# Side-chain replacements in a nanobody against a bacterial histidine triad nucleotide-binding protein

The target was a bacterial histidine triad nucleotide-binding protein.

Target sequence: MCDCIFCKIVKGDIPSPRLYEDENFIVIRDINPLCKVHDLIITKKHIKSVNEIEKEDEKVFASLFTVAKKIAALENMSESGYRVVVNSGKDSGQAVPHFHAHVLGGEDLKGKLQGM

Starting nanobody, numbered sequentially along the chain: QVQLQESGGGLVQAGSSLRLACAATGSTDNIKFYGWYRQAPGKQRGMVAIIYRDGKLEYADSVKGRFTISRDNAKNTVYLQMNSLKPEDTATYYCHALRVIRVGLENVYPEYWGQGTQVTVSS

A model of the two together, with the target as the first chain:
């Protein structure tokens, strides 16, 4: 079992309410959100980044945007819109070496989140 | 920059109570939650109880109704009241703190752990 913070959350060692869960992902709210809706889609498998995705992992990621769509619906952002962001590696600012996608919205994001 | 010091462990008989304390020193302003974890020999460390900055509480199912986590902000101390102790509660108990720091779109999650205090519950 990986010792990173997201592995601990997936395992349940750090409790976080799960907005959504399937065989490949959990979705939680960011504990320190940048905007009204800031959710994290986190792989259950410890895959460090986009650059660590292997051929065998492709099935995991096939539904990533379908999960994002479901989350946007749960958060009432289907009509208003949202941003899906994945950071990979140091220069993107990725801080936890465990794949996660940010789902951002619930307010007008134009002109916000600059420098991020 | 955060130090955690546990106290209050010991050897007790089943059915007894103990109160653990965790004194936090250093830069504690941005701690999102404090927790108690425990590890018995041959087992993985597991969550026992968490107290969030906003006062929300979480407990492991095995301790609900018997253990109570609380915080004294004036003393910067977190407590675990352990009632109706059972032999299966025997473990090293660790104080834990989670800080969350926003860096751009991402968070950094520094964790701080105490050295642990032994609780042994005999039949």
């Amino acid at each position: 079992m990986c010792d990173c913070i997201f592995c601990k959350i997936v395992k349940g060692d750090i409790p976080s309410p799960r907005l959504y869960e399937d065989e490949n992902f959990i979705v939680i709210r960011d504990i320190n959100p940048l905007c009204k809706v800031h959710d994290l889609i986190i792989t259950k498998k410890h895959i460090k980044s986009v650059n660590e995705i292997e051929k065998e992992d492709e099935k995991v990621f096939a539904s990533l945007f379908t999960v994002a769509k479901k989350i946007a619906a749960l958060e009432n952002m289907s009509e208003s819109g949202y941003r899906v962001v994945v950071n990979s590696g140091k220069d993107s600012g990725q801080a936890v070496p465990h794949f996660h996608a940010h789902v951002l919205g619930g307010e007008d994001l134009k002109g916000k989140l600059q420098g991020m | 920059q955060v130090q955690l010091q546990e106290s209050g462990g010991g050897l007790v008989q089943a059915g007894s109570s103990l109160r653990l304390a965790c004194a936090a020193t250093g830069s504690t302003d941005n701690i999102k939650f404090y927790g108690w974890y425990r590890q018995a020999p041959g087992k993985q460390r597991g969550m026992v109880a968490i107290i969030y900055r906003d006062g929300k509480l979480e407990y492991a199912d095995s301790v609900k109704g018997r253990f109570t986590i609380s915080r004294d902000n004036a003393k910067n101390t977190v407590y675990l009241q352990m009632n109706s102790l059972k032999p299966e509660d025997t473990a090293t108990y660790y104080c834990h703190a989670l800080r969350v720091i926003r860096v751009g779109l991402e968070n950094v999650y520094p964790e701080y752990w105490g050295q642990g205090t032994q609780v042994t519950v005999s039949s």

All structures and effects on binding were computed, and none was measured.

## The CDR3 flanks and CDR1

In round 1, the binder replacements p.Leu98Phe and p.Gly104Phe were computed to be strongly unfavorable. Leu98 had rested against target Ile5, while Gly104 had only grazed target Leu34 and Met116. The variant could not be placed reliably on the target. Either ring may have crowded CDR3, or the loop may have needed glycine's flexibility. The starting design remained the incumbent.

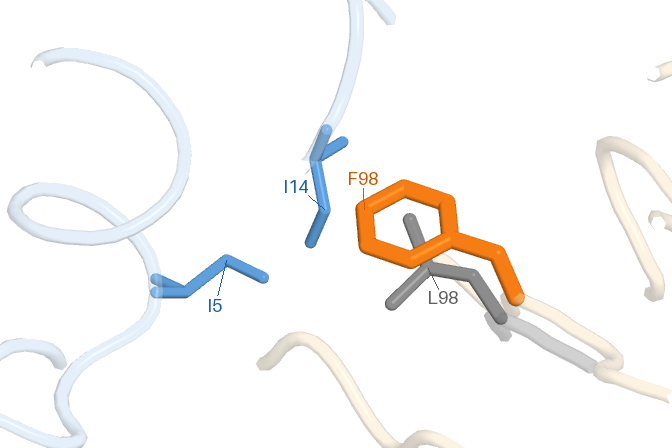
Binder p.Leu98Phe beside target Ile5 and Ile14, with the old side chain gray, the new one orange and target residues blue. Dashes in these pictures mark polar contacts in a single prediction; the description keeps to bonds found in a majority of the models.

Round 2 paired p.Phe33Met with p.Arg53Ser, and the result was computed to be favorable. In CDR1, Met33 kept the contact that phenylalanine had made with target Ile14, while neither residue at CDR2 position 53 engaged the target consistently. Flexible methionine may have fitted this nonpolar patch more easily than a rigid ring, although the two effects were not separated. Both replacements entered the incumbent.

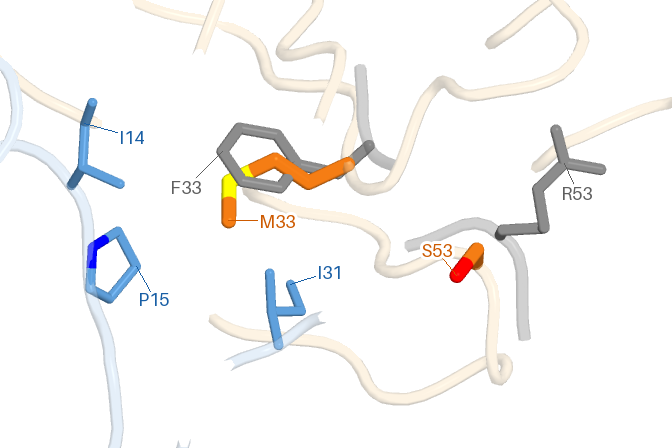
Binder p.Phe33Met and p.Arg53Ser with target Ile14, Pro15 and Ile31.

The combination of p.Met33Trp and p.Glu111His in round 3 was computed to be strongly unfavorable and was discarded. Met33 had touched target Ile14, and Glu111 in CDR3 had formed a salt bridge with target Lys8. No dependable model of the new complex emerged. The bulk of the indole and the loss of the negative charge were both plausible causes.

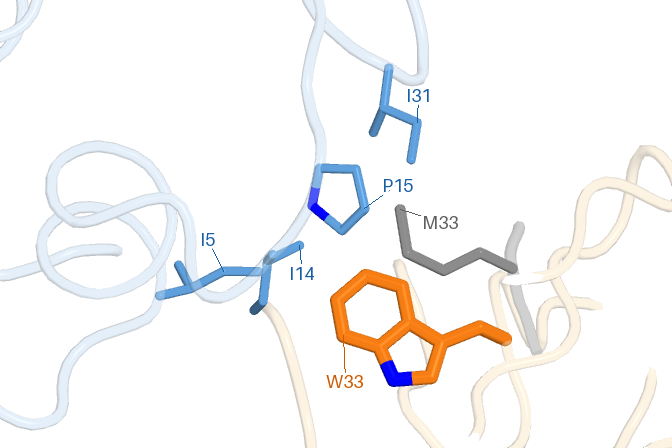
Binder p.Met33Trp near target Ile5, Ile14, Pro15 and Ile31.

Round 4 introduced p.Met33Ala and p.Leu57Thr, which together were computed to be unfavorable. Ala33 lost the contact with target Ile14, whereas CDR2 position 57 had no lasting contact before or after. A methyl group was probably too short to cover the target's isoleucine, though an indirect effect of Thr57 could not be excluded. The incumbent stood.

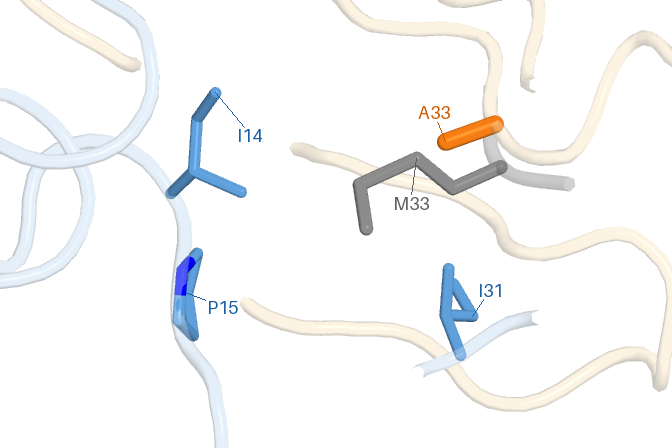
Binder p.Met33Ala with target Ile14, Pro15 and Ile31.

## CDR3 in and around the histidine-lined pocket

For round 5, the effect of p.Tyr52Trp with p.Arg102Leu was computed to be unfavorable, and neither was kept. Binder position 52 exchanged a hydrogen bond to the backbone of target Pro15 for packing against target Ile31. Leu102 still met target Leu34 but lacked arginine's salt bridge to target Asp30 and its hydrogen bond to the backbone of target Asn32. Binder Met33 also lost its contact, and Leu105 changed some partners. The new contacts apparently did not repay those lost.

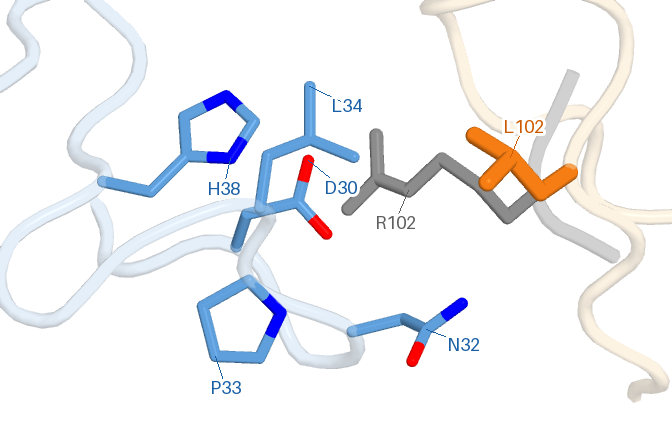
Binder p.Arg102Leu among target Asp30, Asn32, Pro33, Leu34 and His38.

Round 6, comprising p.Met33Leu and p.Glu106Thr, was computed to be strongly unfavorable and left the incumbent in place. Met33 had lain against target Ile14. Glu106 had hydrogen-bonded to target Asn87, His100 and His102 while lying along target Gln94 and Ala95. The variant had no reliable binding orientation. Short, neutral threonine probably could not sustain the carboxylate's network, but Leu33 may also have contributed.

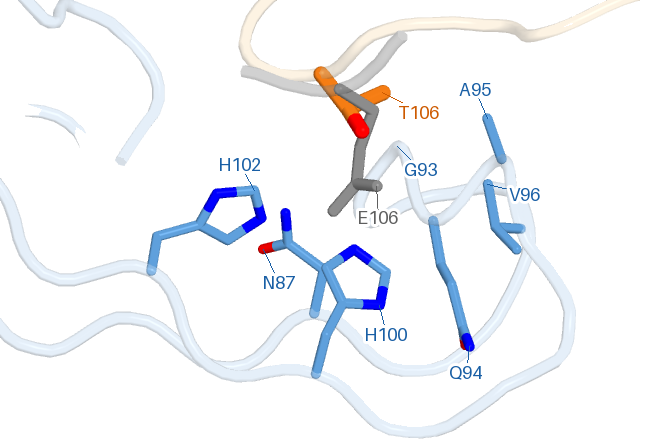
Binder p.Glu106Thr with target Asn87, Gln94, Ala95, His100 and His102.

Together, p.Val100Trp and p.Tyr109Ala were computed to be strongly unfavorable in round 7 and were set aside. Val100 had sat against target Ile31 and Asn32, and Tyr109 had covered target Ile5, Phe6 and Val96. The new complex could not be modelled with confidence. Alanine may have left that hydrophobic patch uncovered, and tryptophan may have been too large for valine's place.

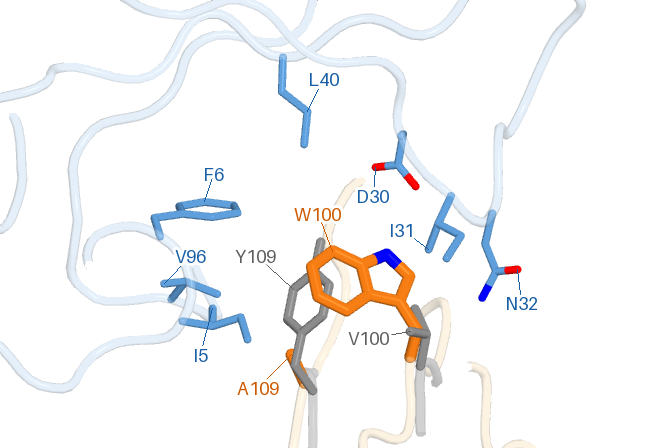
Binder p.Val100Trp and p.Tyr109Ala with target Ile5, Phe6, Ile31, Asn32 and Val96.

In round 8, p.Leu105Ile with p.Tyr109Phe was computed to be unfavorable. Ile105 retained leucine's contacts with target Leu34, Val85, His102, Leu104 and Met116. Phe109 kept target Ile5 and Val96 but no longer reached target Phe6, while binder Glu106 gained a hydrogen bond to the backbone of target Ala95. The tyrosine hydroxyl may have helped seat the ring across the patch. The incumbent was retained.

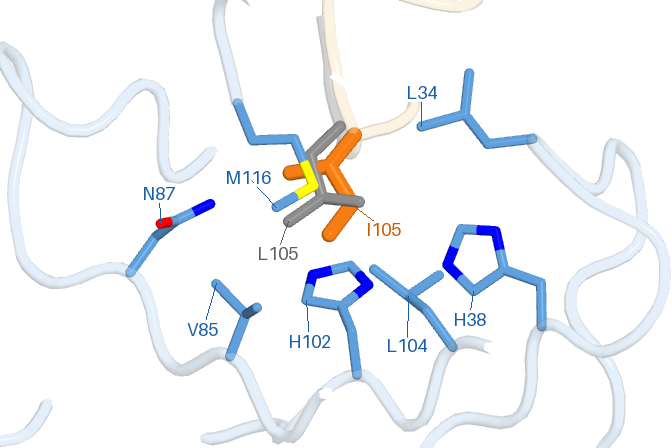
Binder p.Leu105Ile among target Leu34, Val85, His102, Leu104 and Met116.

## CDR2 and the target loop around Pro15

Round 9 brought in p.Tyr52Arg and p.Glu58Arg, a pair computed to be favorable. Arg52 gave up tyrosine's hydrogen bond to the backbone of target Pro15 and leaned on target Ile31. Arg58 touched target Pro15, as glutamate had. Arginine's long aliphatic stem can lie along such nonpolar residues, and the added positive charge may have mattered, but no new salt bridge appeared to explain the gain. Both replacements were carried forward.

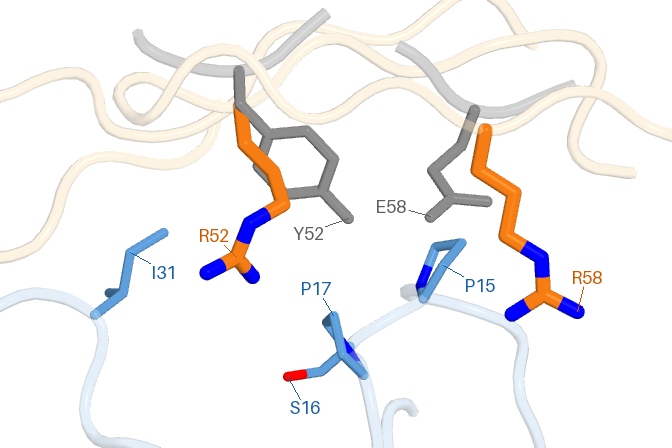
Binder p.Tyr52Arg and p.Glu58Arg beside target Pro15, Ser16, Pro17 and Ile31.

The single replacement p.Ile50Val in round 10 was computed to be favorable and joined the incumbent. Both side chains rested on target Pro15, so the contacts did not explain the difference. Valine is branched and nonpolar like isoleucine but one carbon smaller, which may have let the target loop settle more easily against CDR2.

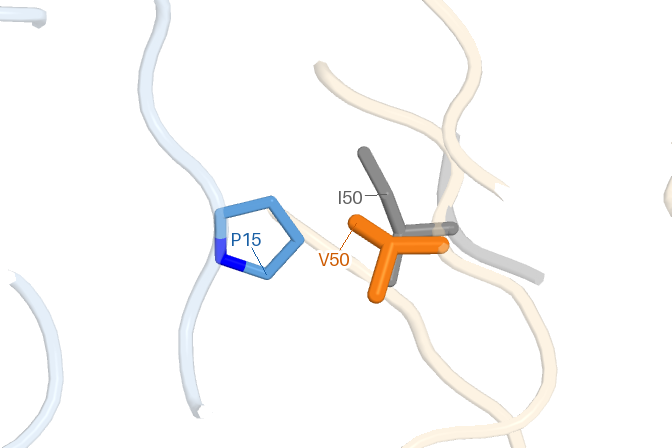
Binder p.Ile50Val next to target Pro15.

## The CDR3 tip and the pocket rim

In round 11, the pairing of p.Met33Arg and p.Leu105Val was computed to be strongly unfavorable. In the incumbent, Met33 met target Ile14, and Leu105 nestled against target Val85, His102 and Leu104. The variant yielded no trustworthy arrangement and was dropped. A charge beside a nonpolar patch, a shorter reach into the pocket, or both could have been responsible.

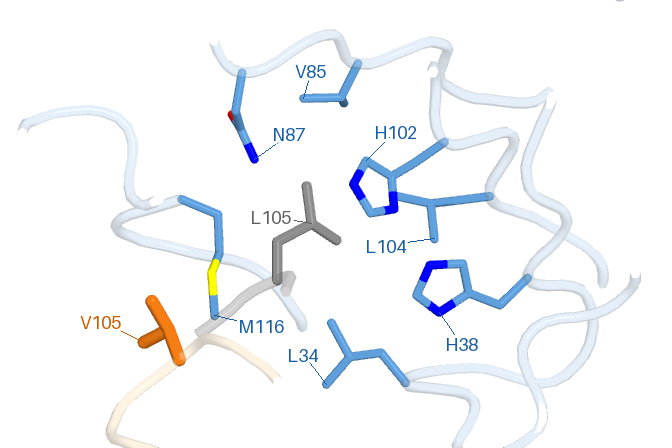
Binder p.Leu105Val, laid onto the earlier design's pose, with target Leu34, Val85, His102, Leu104 and Met116.

Round 12 combined p.Lys32Tyr with p.Leu105Thr and was computed to be unfavorable, so the incumbent stood. Tyr32 kept lysine's contact with target Ile31 but not with Asn32. Thr105 left target Val85, His102 and Leu104 for Met116, suggesting that a small polar residue filled leucine's site poorly. Among other shifts, binder Met33 and Leu98 parted from target Ile14 and Ile5, respectively.

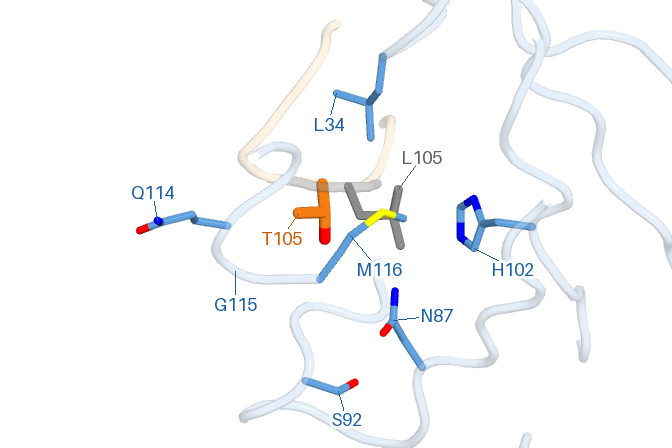
Binder p.Leu105Thr with target Leu34, Asn87, His102 and Met116.

The replacements in round 13, p.Leu57Thr and p.Val100Ala, were computed to be unfavorable and were not adopted. Binder position 57 again made no consistent contact. Ala100 still touched target Asn32 and hydrogen-bonded to it through its own backbone, but lost target Ile31, and binder Arg52 lost a contact with target Pro17. Valine's branches probably supplied packing that alanine could not.

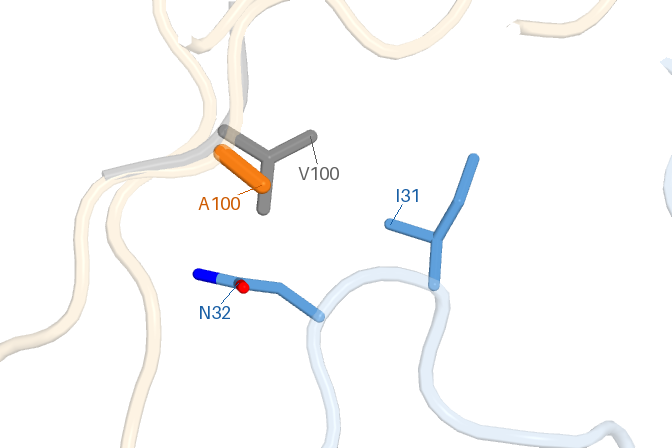
Binder p.Val100Ala beside target Ile31 and Asn32.

Tested alone in round 14, p.Leu105Ile was computed to be roughly neutral, and the incumbent kept leucine. Ile105 retained target Val85 and His102, lost target Leu104, and gained target Leu34 and Met116. The site thus seemed to tolerate an aliphatic side chain of equal size. This pointed to p.Tyr109Phe as the likelier cost in round 8, although the incumbent had changed in between.

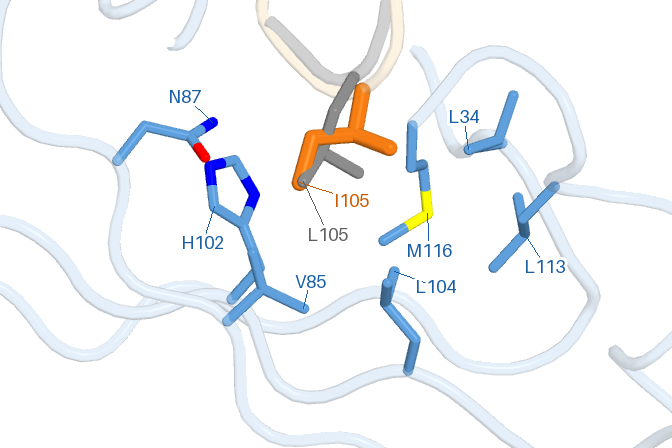
Binder p.Leu105Ile near target Leu34, Val85, His102, Leu104 and Met116.

In round 15, p.Val100Phe and p.Leu105His were jointly computed to be strongly unfavorable. Phe100 preserved the contacts with target Ile31 and Asn32. His105 left target Val85, His102 and Leu104 for Leu34, Leu113, Gln114 and Met116, hydrogen-bonding to the Gln114 backbone. Binder Arg102 and Glu106 also gained hydrogen bonds, while Lys32 and Arg52 lost some packing. The added polar contacts apparently could not offset the loss of leucine's fit or any strain from Phe100, and the variant was discarded.

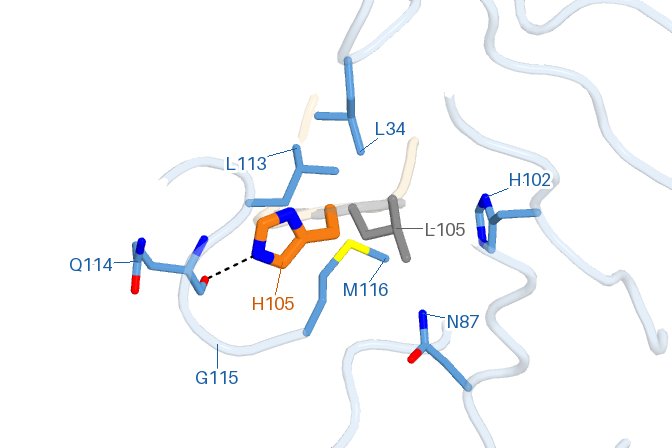
Binder p.Leu105His with target Leu34, His102, Leu113, Gln114 and Met116.

## CDR1 and CDR2 around target Ile14 and Ile31

Round 16 joined p.Lys32Tyr to p.Arg52Tyr, with an effect computed to be unfavorable. Tyr32 touched target Ile31 but not Asn32. Tyr52 recovered the hydrogen bond to the backbone of target Pro15 at the expense of arginine's contacts with target Pro17 and Ile31. Binder Val100 and Asn107 also disengaged from target Asn32, so a looser fit around that residue may have contributed. Neither replacement was kept.

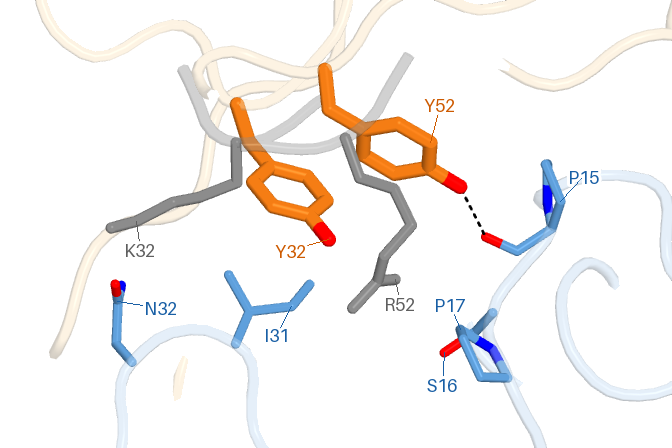
Binder p.Arg52Tyr and p.Lys32Tyr with target Pro15, Pro17, Ile31 and Asn32.

Restoring two starting residues through p.Met33Phe and p.Val50Ile in round 17 was computed to be strongly unfavorable. Phe33 reached target Pro15 and Ile31 as well as Ile14, and Ile50 reached target Ile14 as well as Pro15. Binder Arg52 and Arg58 gained hydrogen bonds to the target backbone, but the binder's framework Tyr37 lost its bond to the backbone of target Asp13, and binder Lys32 and Arg52 lost packing. The larger side chains may have displaced the target loop even while touching more of it. The incumbent was unchanged.

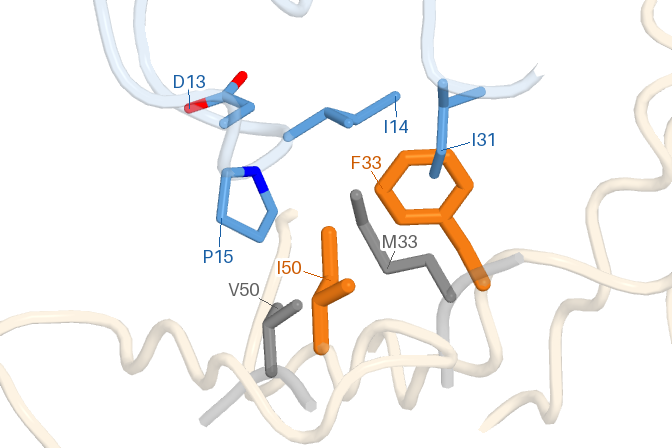
Binder p.Met33Phe and p.Val50Ile beside target Asp13, Ile14, Pro15 and Ile31.

In round 18, p.Lys32Gln alone was computed to be unfavorable and was not retained. Gln32 stayed against target Ile31 but lost target Asn32, as tyrosine had. Binder Val100 and Asn107 lost target Asn32 too, and binder Arg52 lost target Pro17. Lysine's long, flexible, charged side chain may therefore have helped hold this edge of the interface in register.

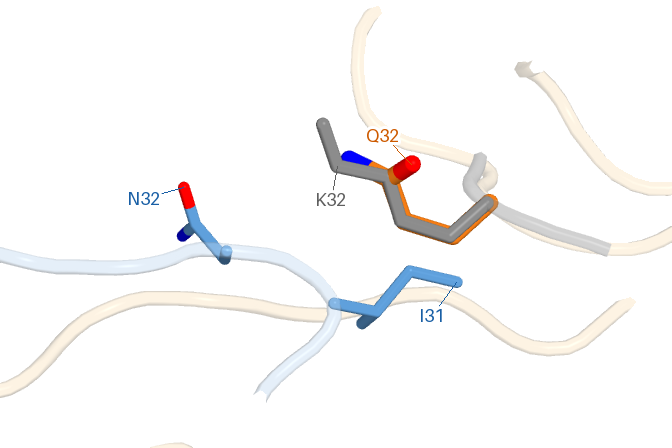
Binder p.Lys32Gln next to target Ile31 and Asn32.

## The whole interface

The best design was the incumbent established in round 10, carrying p.Phe33Met, p.Ile50Val, p.Tyr52Arg, p.Arg53Ser and p.Glu58Arg. It was computed to be strongly favorable relative to the start, and its interface was modelled with confidence.

Final nanobody: QVQLQESGGGLVQAGSSLRLACAATGSTDNIKMYGWYRQAPGKQRGMVAVIRSDGKLRYADSVKGRFTISRDNAKNTVYLQMNSLKPEDTATYYCHALRVIRVGLENVYPEYWGQGTQVTVSS

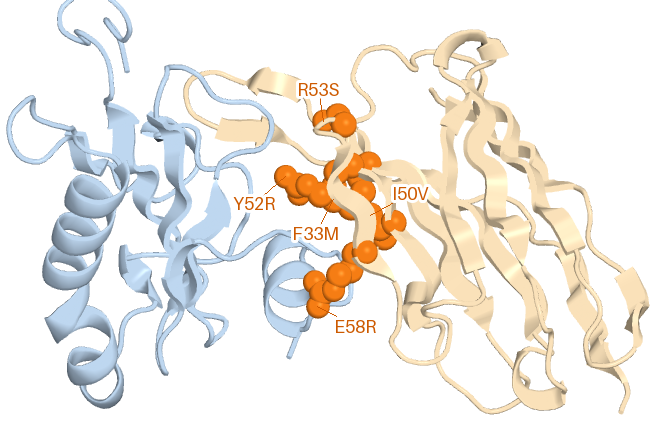
The whole final complex, with the target pale blue, the binder pale orange and side chains that differ from the start as orange spheres.

The predictions favored keeping the starting CDR3, although most evidence came from paired replacements. Its polar anchors were Glu106, hydrogen-bonded to target Asn87, His100 and His102, Arg102 and Asn107 along the target loop around Asn32, and Glu111 opposite target Lys8. For packing, the models favored binder leucine or isoleucine at position 105 against target Val85 and His102, Val100 beside target Ile31, Leu98 on target Ile5, and Tyr109 across target Ile5, Phe6 and Val96.

The predicted gains came from CDR1 and CDR2. There the models favored flexible, nonpolar Met33 on target Ile14, compact Val50 on target Pro15, and arginines at binder positions 52 and 58, with Lys32 retained against target Ile31 and Asn32. They disfavored variants that added bulky rings at the binder's aliphatic sites, trimmed its packing residues to alanine, made position 105 smaller or polar, or removed the charged CDR3 anchors. Side chains sized to their sites appeared to matter more for predicted binding than additional contacts did.